Biochemist: The target is a toxin from Chlorobiaceae: MPKIIIRPLVVEDLAEIWSYIAEDSSNRADSFVDFIDGKFHELAQSPRIGRSRNELLPGLCSFPVGRYIIFYLIIPDGIEVVRVLHASRDIDDQLNPQQ

The starting binder is a nanobody, numbered sequentially rather than by an antibody scheme: EVQLVESGGGVVQPGGSLRLSCAASGFTFSIYAMSWVRQAPGKGPEWVSSISGSGDSIYYADSVKGRFTISRDNSKNTLYLQMNSLRPEDTALYYCARERPFYPGEFTKSSQGTLVTVSS

Structural biologist: All the structures and effects here come from computation, not experiment.

Biochemist: The binder's Thr28 touches target Ile6 and hydrogen-bonds to Asp37, while its Phe102 lies against target Ala15, Trp18 and Ser19. Does it bind better with valine in place of Thr28 and isoleucine in place of Phe102?

Structural biologist: No, it is predicted to bind far worse, and no reliable complex emerges. Valine removes a hydroxyl and isoleucine an aromatic ring, but this variant alone cannot separate their effects. The starting design remains our template.

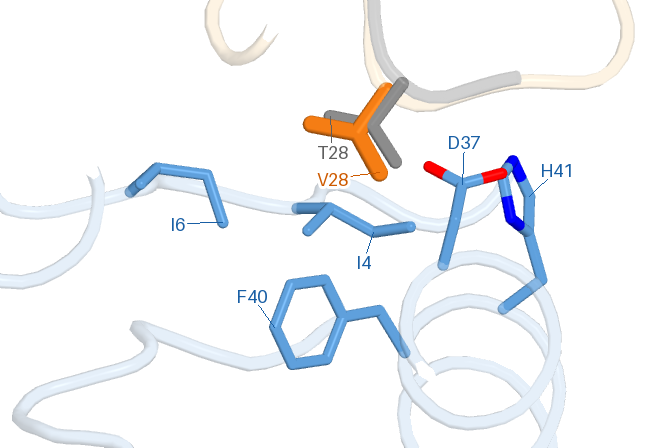
Valine in place of Thr28 near target Ile6 and Asp37, with the old side chain gray, the new one orange and target residues blue. Each close-up shows one of several predicted models, with close polar atoms joined by dashes; the text follows the consensus of the predictions, so the two can differ.

Biochemist: Binder Arg98 forms a salt bridge with target Asp34. Does tyrosine in place of Arg98 improve binding?

Structural biologist: No, predicted binding falls sharply, leaving no convincing pose. Losing the positive charge beside an acidic residue may hurt, or the ring may fit poorly.

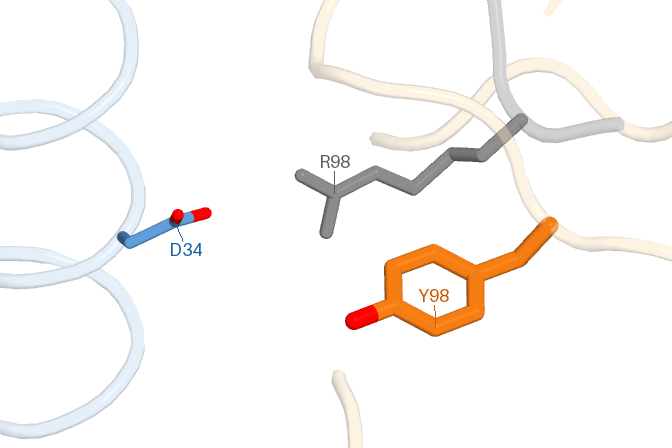
Tyrosine in place of Arg98, beside target Asp34.

Biochemist: Binder Arg100 rests on target Trp18 and pairs with Asp30. How does histidine in place of Arg100 change affinity?

Structural biologist: It is expected to lower it greatly, and the binder's placement becomes uncertain. Histidine is shorter and mostly neutral, so it probably cannot sustain that salt bridge.

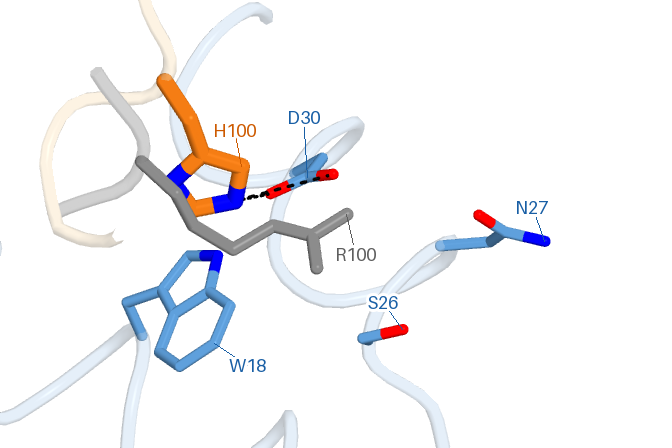
Histidine in place of Arg100, near target Trp18 and Asp30.

Biochemist: Back to the ring lying against target Ala15, Trp18 and Ser19. Is binding better with just isoleucine in place of Phe102?

Structural biologist: Yes, the prediction is better, and this becomes the template. Isoleucine keeps the Ala15 and Trp18 contacts, and binder Pro101 now reaches Ala15 too. A smaller hydrophobic side chain may let the loop settle closer to the helix. That also implicates valine in the first variant's result.

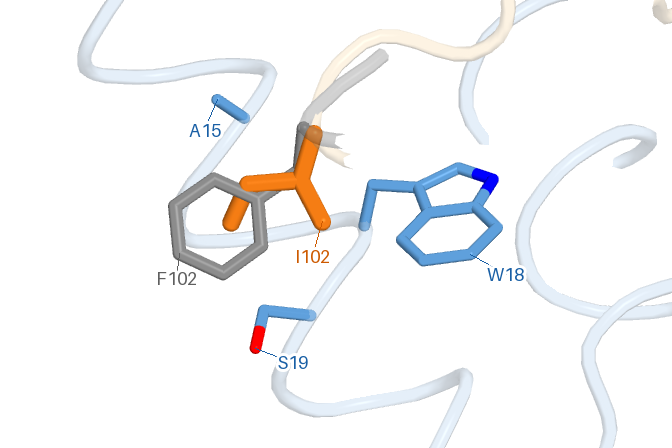
Isoleucine in place of Phe102, with target Ala15, Trp18 and Ser19.

Biochemist: Binder Ser30 grazes target Ile6, and binder Phe107 has no lasting contact. Do glycine in place of Ser30 and isoleucine in place of Phe107 help?

Structural biologist: No, modelled binding is worse. Gly30 brushes target Val11, and the binder's Pro101 and Ile102 gain contacts with target Asp30, Val33 and Leu14. However, binder Ile31 leaves Ile6, Arg100 leaves Trp18, and Arg98 loses its salt bridge. Glycine may loosen its loop, though neither change is isolated.

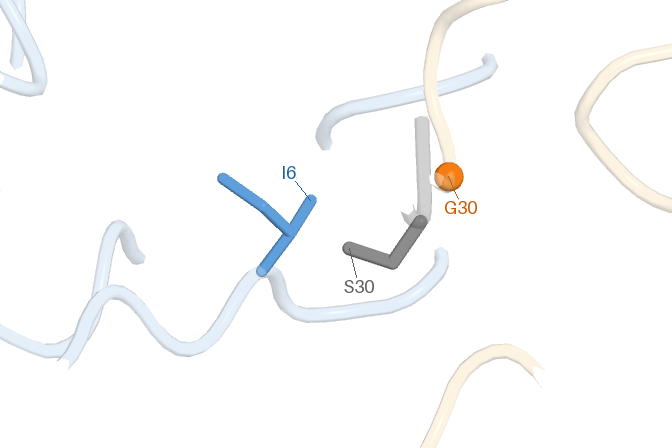
Glycine in place of Ser30, near target Ile6.

Biochemist: What happens to affinity with glycine in place of Ser30, again beside target Ile6, plus lysine in place of Glu106, which has no regular target partner?

Structural biologist: It is predicted to drop a long way. Gly30 makes no stable contact, and Lys106 only skims target Asn27. Binder Pro101 and Ile102 gain the same contacts as before, while Ile31 again leaves Ile6 and the Arg98 salt bridge goes. The charge reversal may add a penalty, but the contacts don't explain its size.

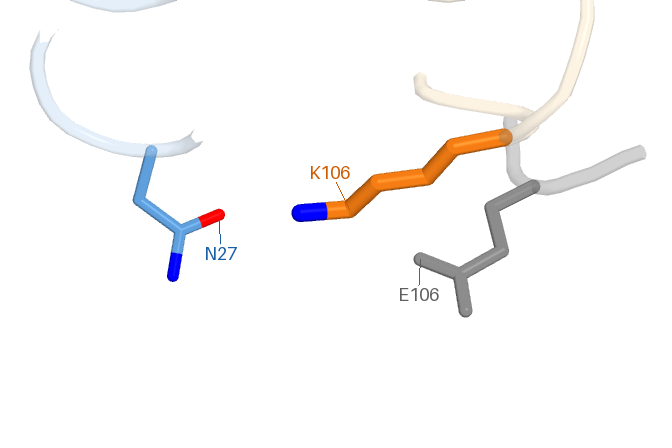
Lysine in place of Glu106 near target Asn27, with the old binder laid onto the new pose.

Biochemist: Neither Ala33 nor Phe107 of the binder consistently touches the target. Does it bind better with proline in place of Ala33 and isoleucine in place of Phe107?

Structural biologist: Yes, computed binding improves, and both changes join the template. Neither new residue engages the target, but binder Pro101 moves from target Ala15 onto Asp30, Val33 and Asp34. The effect looks indirect, perhaps through loop shape, and I cannot credit either change alone. It comes despite losing Ile31's contact with target Ile6 and the Arg98 salt bridge, so that bridge seems dispensable.

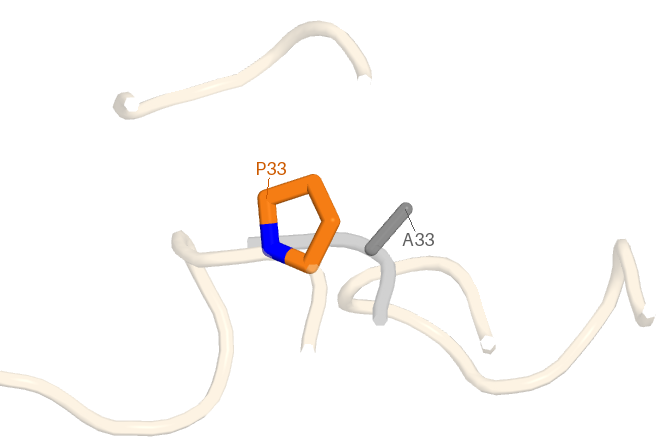
Proline in place of Ala33, with no target residue close enough to draw.

Biochemist: Binder Ser30 and Arg98 now only brush target Ile6 and Asp34, respectively. Do asparagine in place of Ser30 and lysine in place of Arg98 strengthen binding?

Structural biologist: Yes, predicted binding goes up, and both are carried forward. Asn30 sits against Ile6, and binder Ile31 regains its contact there. Lys98 still only grazes Asp34. Fuller packing could help, or lysine could supply the positive charge in a more easily accommodated shape.

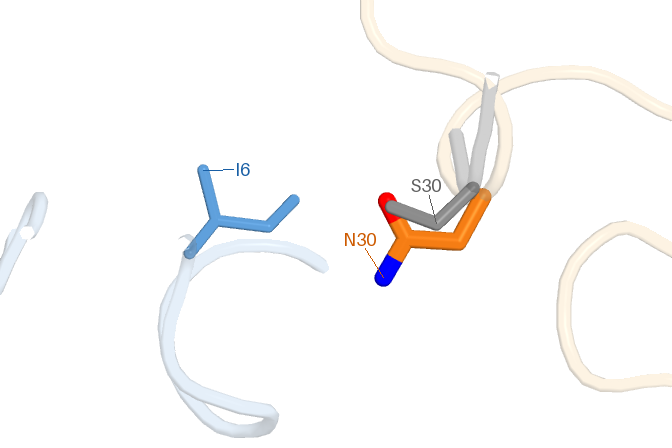
Asparagine in place of Ser30, beside target Ile6.

Biochemist: Binder Ile31 nestles among target Ile6, Leu14 and Phe40, while binder Thr28 holds Ile6 and Asp37. How do glutamine in place of Thr28 and tyrosine in place of Ile31 affect affinity?

Structural biologist: They are expected to lower it severely, with no trustworthy pose to inspect. Both side chains grow, and tyrosine may overfill that hydrophobic patch, but either could be responsible.

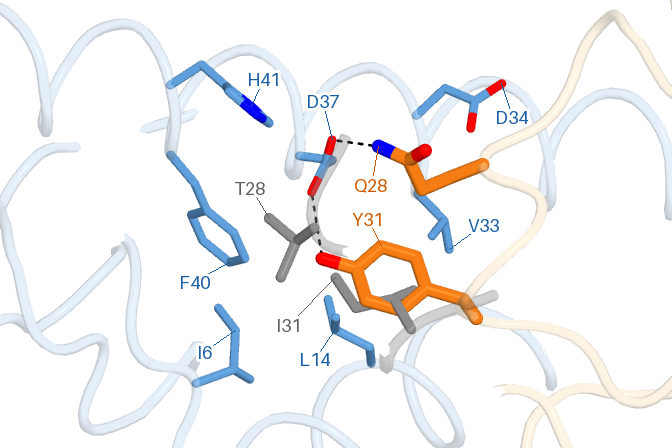
Tyrosine in place of Ile31 and glutamine in place of Thr28, near target Ile6, Leu14, Asp37 and Phe40.

Biochemist: Binder Lys98 skims target Asp34, and binder Pro101 covers target Asp30, Val33 and Asp34. Is binding better with arginine in place of Lys98 and asparagine in place of Pro101?

Structural biologist: No, the prediction is far worse, with no well-defined complex. Earlier templates accommodate arginine, so I suspect asparagine, which lacks proline's nonpolar ring and backbone restraint.

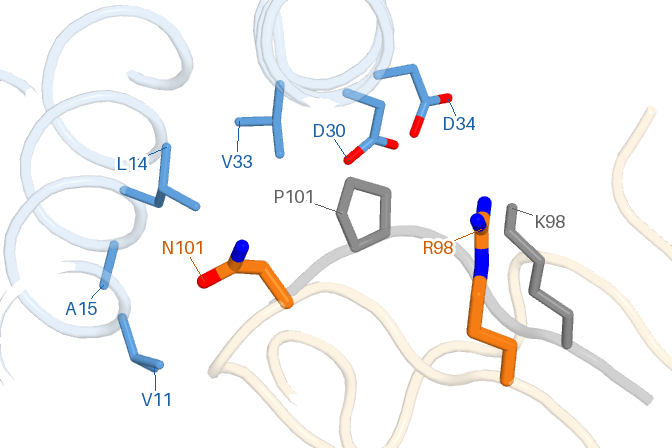
Asparagine in place of Pro101 and arginine in place of Lys98, near target Asp30, Val33 and Asp34.

Biochemist: Binder Thr28 touches target Ile6 and bonds to Asp37 through both backbone and side chain. Does alanine in place of Thr28 improve binding?

Structural biologist: No, modelled binding stays about the same, so the template keeps threonine. Alanine retains the Ile6 contact and the backbone hydrogen bond. Binder Asn30 gains a hydrogen bond to Ile6's backbone, while Ile31 slips off that residue. The hydroxyl thus seems optional, and valine's trouble may be putting a methyl group where the hydroxyl meets Asp37.

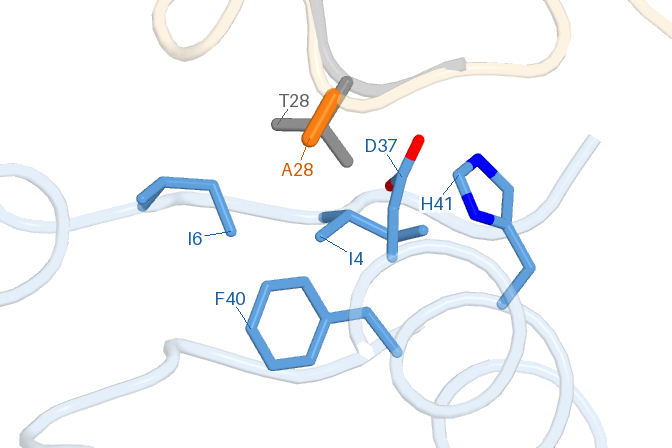
Alanine in place of Thr28, near target Ile6 and Asp37.

Biochemist: How does affinity respond to tryptophan in place of Pro101, which lies on target Asp30, Val33 and Asp34?

Structural biologist: Computed affinity falls steeply, and the binder finds no dependable position. This single change suggests that the site needs proline's compactness, its rigidity, or both.

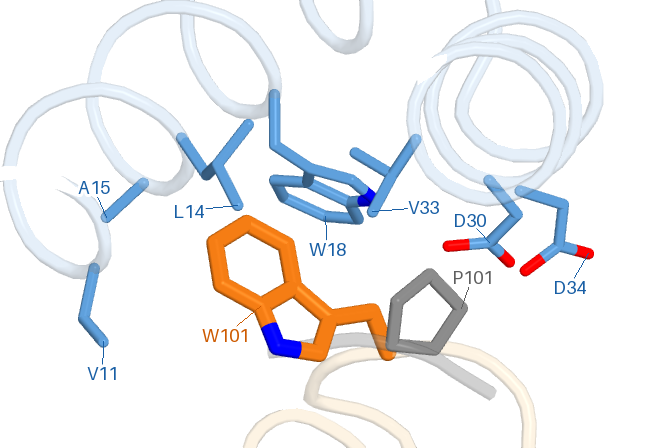
Tryptophan in place of Pro101, near target Trp18, Asp30, Val33 and Asp34.

Biochemist: Binder Tyr32 hydrogen-bonds to target Asp34 and Asp37, and binder Arg100 pairs with target Asp30. Is binding better with aspartate in place of Tyr32 and glutamine in place of Arg100?

Structural biologist: No, it is predicted to be much worse, without a credible pose. Adding a negative charge and removing a positive one probably both suit this acidic helix poorly, though their shares are unknown.

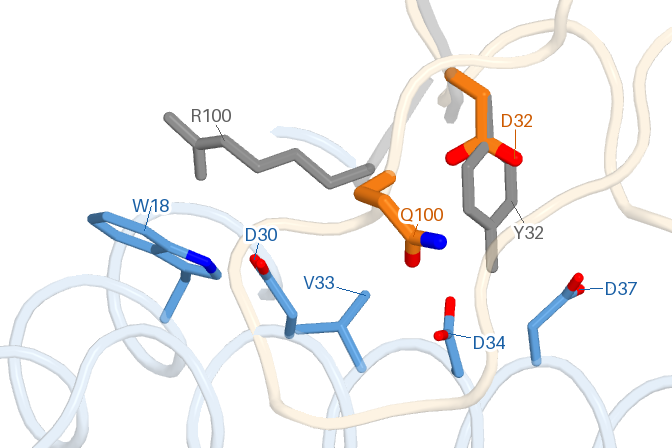
Glutamine in place of Arg100 and aspartate in place of Tyr32, laid onto the template's pose near target Asp30, Asp34 and Asp37.

Biochemist: Binder Asn30 leans on target Ile6, and binder Pro101 on target Asp30, Val33 and Asp34. Do tyrosine in place of Asn30 and glutamate in place of Pro101 help?

Structural biologist: No, expected binding is far weaker, and the arrangement is unresolved. Glutamate removes the proline ring and brings a negative charge near two aspartates, a plausible cause, although tyrosine's bulk may contribute.

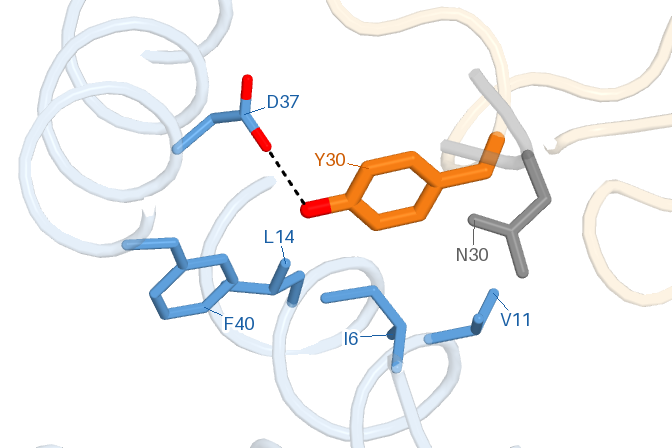
Tyrosine in place of Asn30, near target Ile6, Val11 and Leu14.

Biochemist: Binder Tyr103 rests on target Trp18, with Pro101 on that same acidic stretch. How do threonine in place of Pro101 and phenylalanine in place of Tyr103 change affinity?

Structural biologist: They lower predicted affinity greatly, and no clear binding mode remains. Phenylalanine removes only a hydroxyl, whereas every variant lacking Pro101 fares badly, so threonine is the likelier cause.

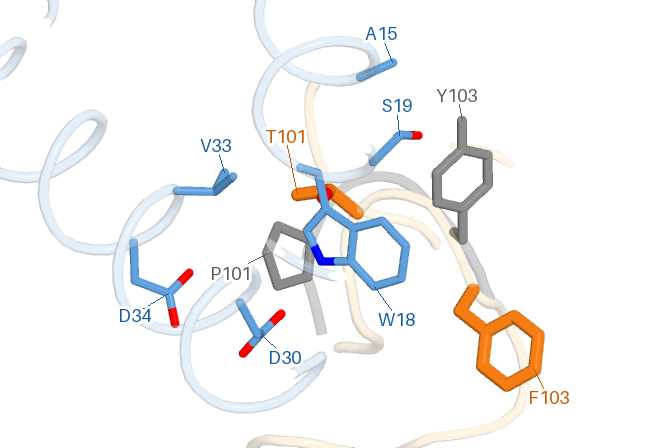
Threonine in place of Pro101 and phenylalanine in place of Tyr103, near target Trp18, Asp30, Val33 and Asp34.

Biochemist: Does the binder do better with serine in place of Asn30, which contacts target Ile6?

Structural biologist: No, predicted binding is about the same, and the template stands. Serine makes no persistent contact, and binder Ile31 loses Ile6 too. That packing apparently matters little, which points to Lys98 as the source of the earlier paired gain.

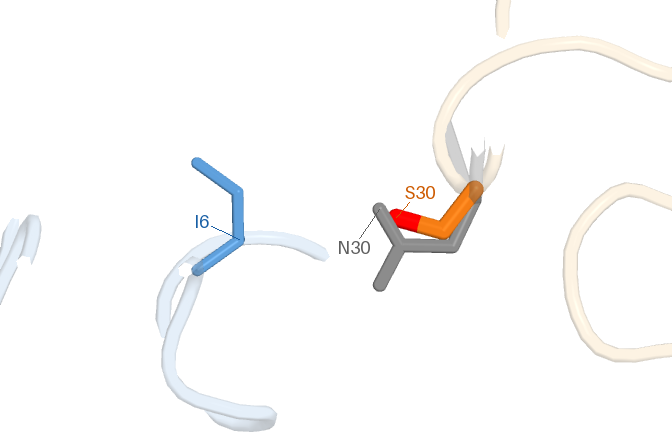
Serine in place of Asn30, beside target Ile6.

Biochemist: Binder Lys98 lightly touches target Asp34, and binder Ile102 now sits against target Leu14, Ala15 and Val33. Do arginine in place of Lys98 and phenylalanine in place of Ile102 improve binding?

Structural biologist: No, modelled binding is far worse. Arginine still just grazes Asp34. Phenylalanine keeps isoleucine's partners and adds Trp18, but binder Asn30 and Ile31 lose target Ile6, and Ile31 trades Leu14 for Val11. The larger ring may displace the neighboring loop, though arginine may share the blame.

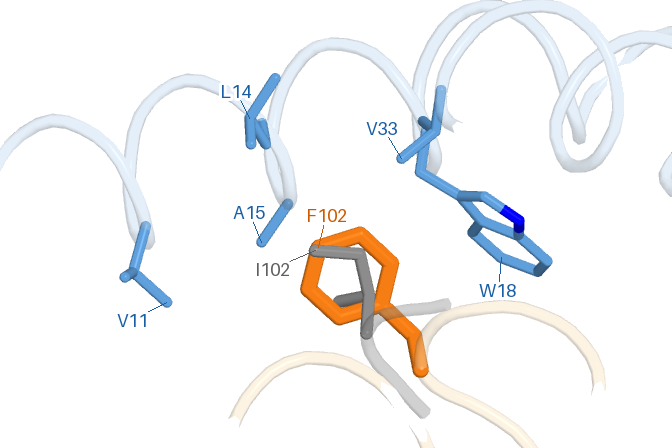
Phenylalanine in place of Ile102, with target Leu14, Ala15, Trp18 and Val33.

Biochemist: Which design comes out best overall?

Structural biologist: The template carrying Asn30, Pro33, Lys98, Ile102 and Ile107. It has a confidently modelled interface and is predicted to bind far better than the starting nanobody: EVQLVESGGGVVQPGGSLRLSCAASGFTFNIYPMSWVRQAPGKGPEWVSSISGSGDSIYYADSVKGRFTISRDNSKNTLYLQMNSLRPEDTALYYCAKERPIYPGEITKSSQGTLVTVSS

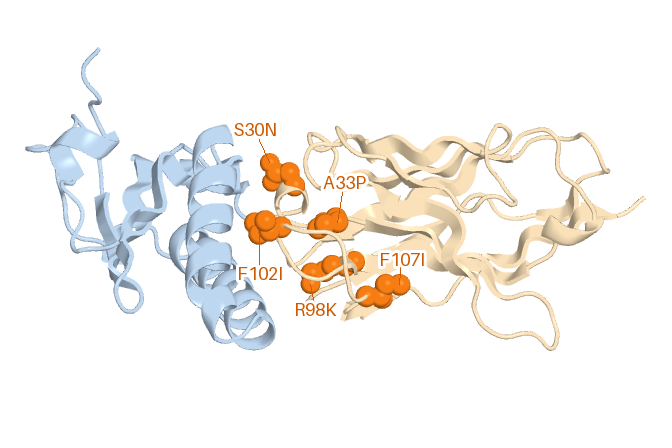
The final complex, with the target pale blue, the binder pale orange and side chains that differ from the start as orange spheres.

Biochemist: So what does this target want from a binder?

Structural biologist: The predictions favor compact hydrophobic side chains on its nonpolar surface: binder Ile31 against target Ile6, Leu14 and Phe40, and binder Ile102 against Leu14, Ala15 and Val33. The binder's aromatic Tyr103 covers target Trp18.

Along the acidic helix, they favor positive charge and hydrogen-bond donors, with binder Arg100 at target Asp30, Tyr32 at Asp34 and Asp37, and apparently lysine over arginine at binder position 98. The small, rigid Pro101 lies against this same helix and is worth preserving.

Binder position 28 accepts threonine or alanine, both keeping the backbone bond to target Asp37, and position 30 accepts asparagine or serine. Pro33 and Ile107 are favored as a pair, probably as indirect support. The predictions argue against replacing Pro101, weakening the positive charge at 98 or 100, and probably using valine at 28. They also disfavor phenylalanine at 102 and, less certainly because those changes come in pairs, a large ring at 31 or acidic side chains facing the target's aspartates.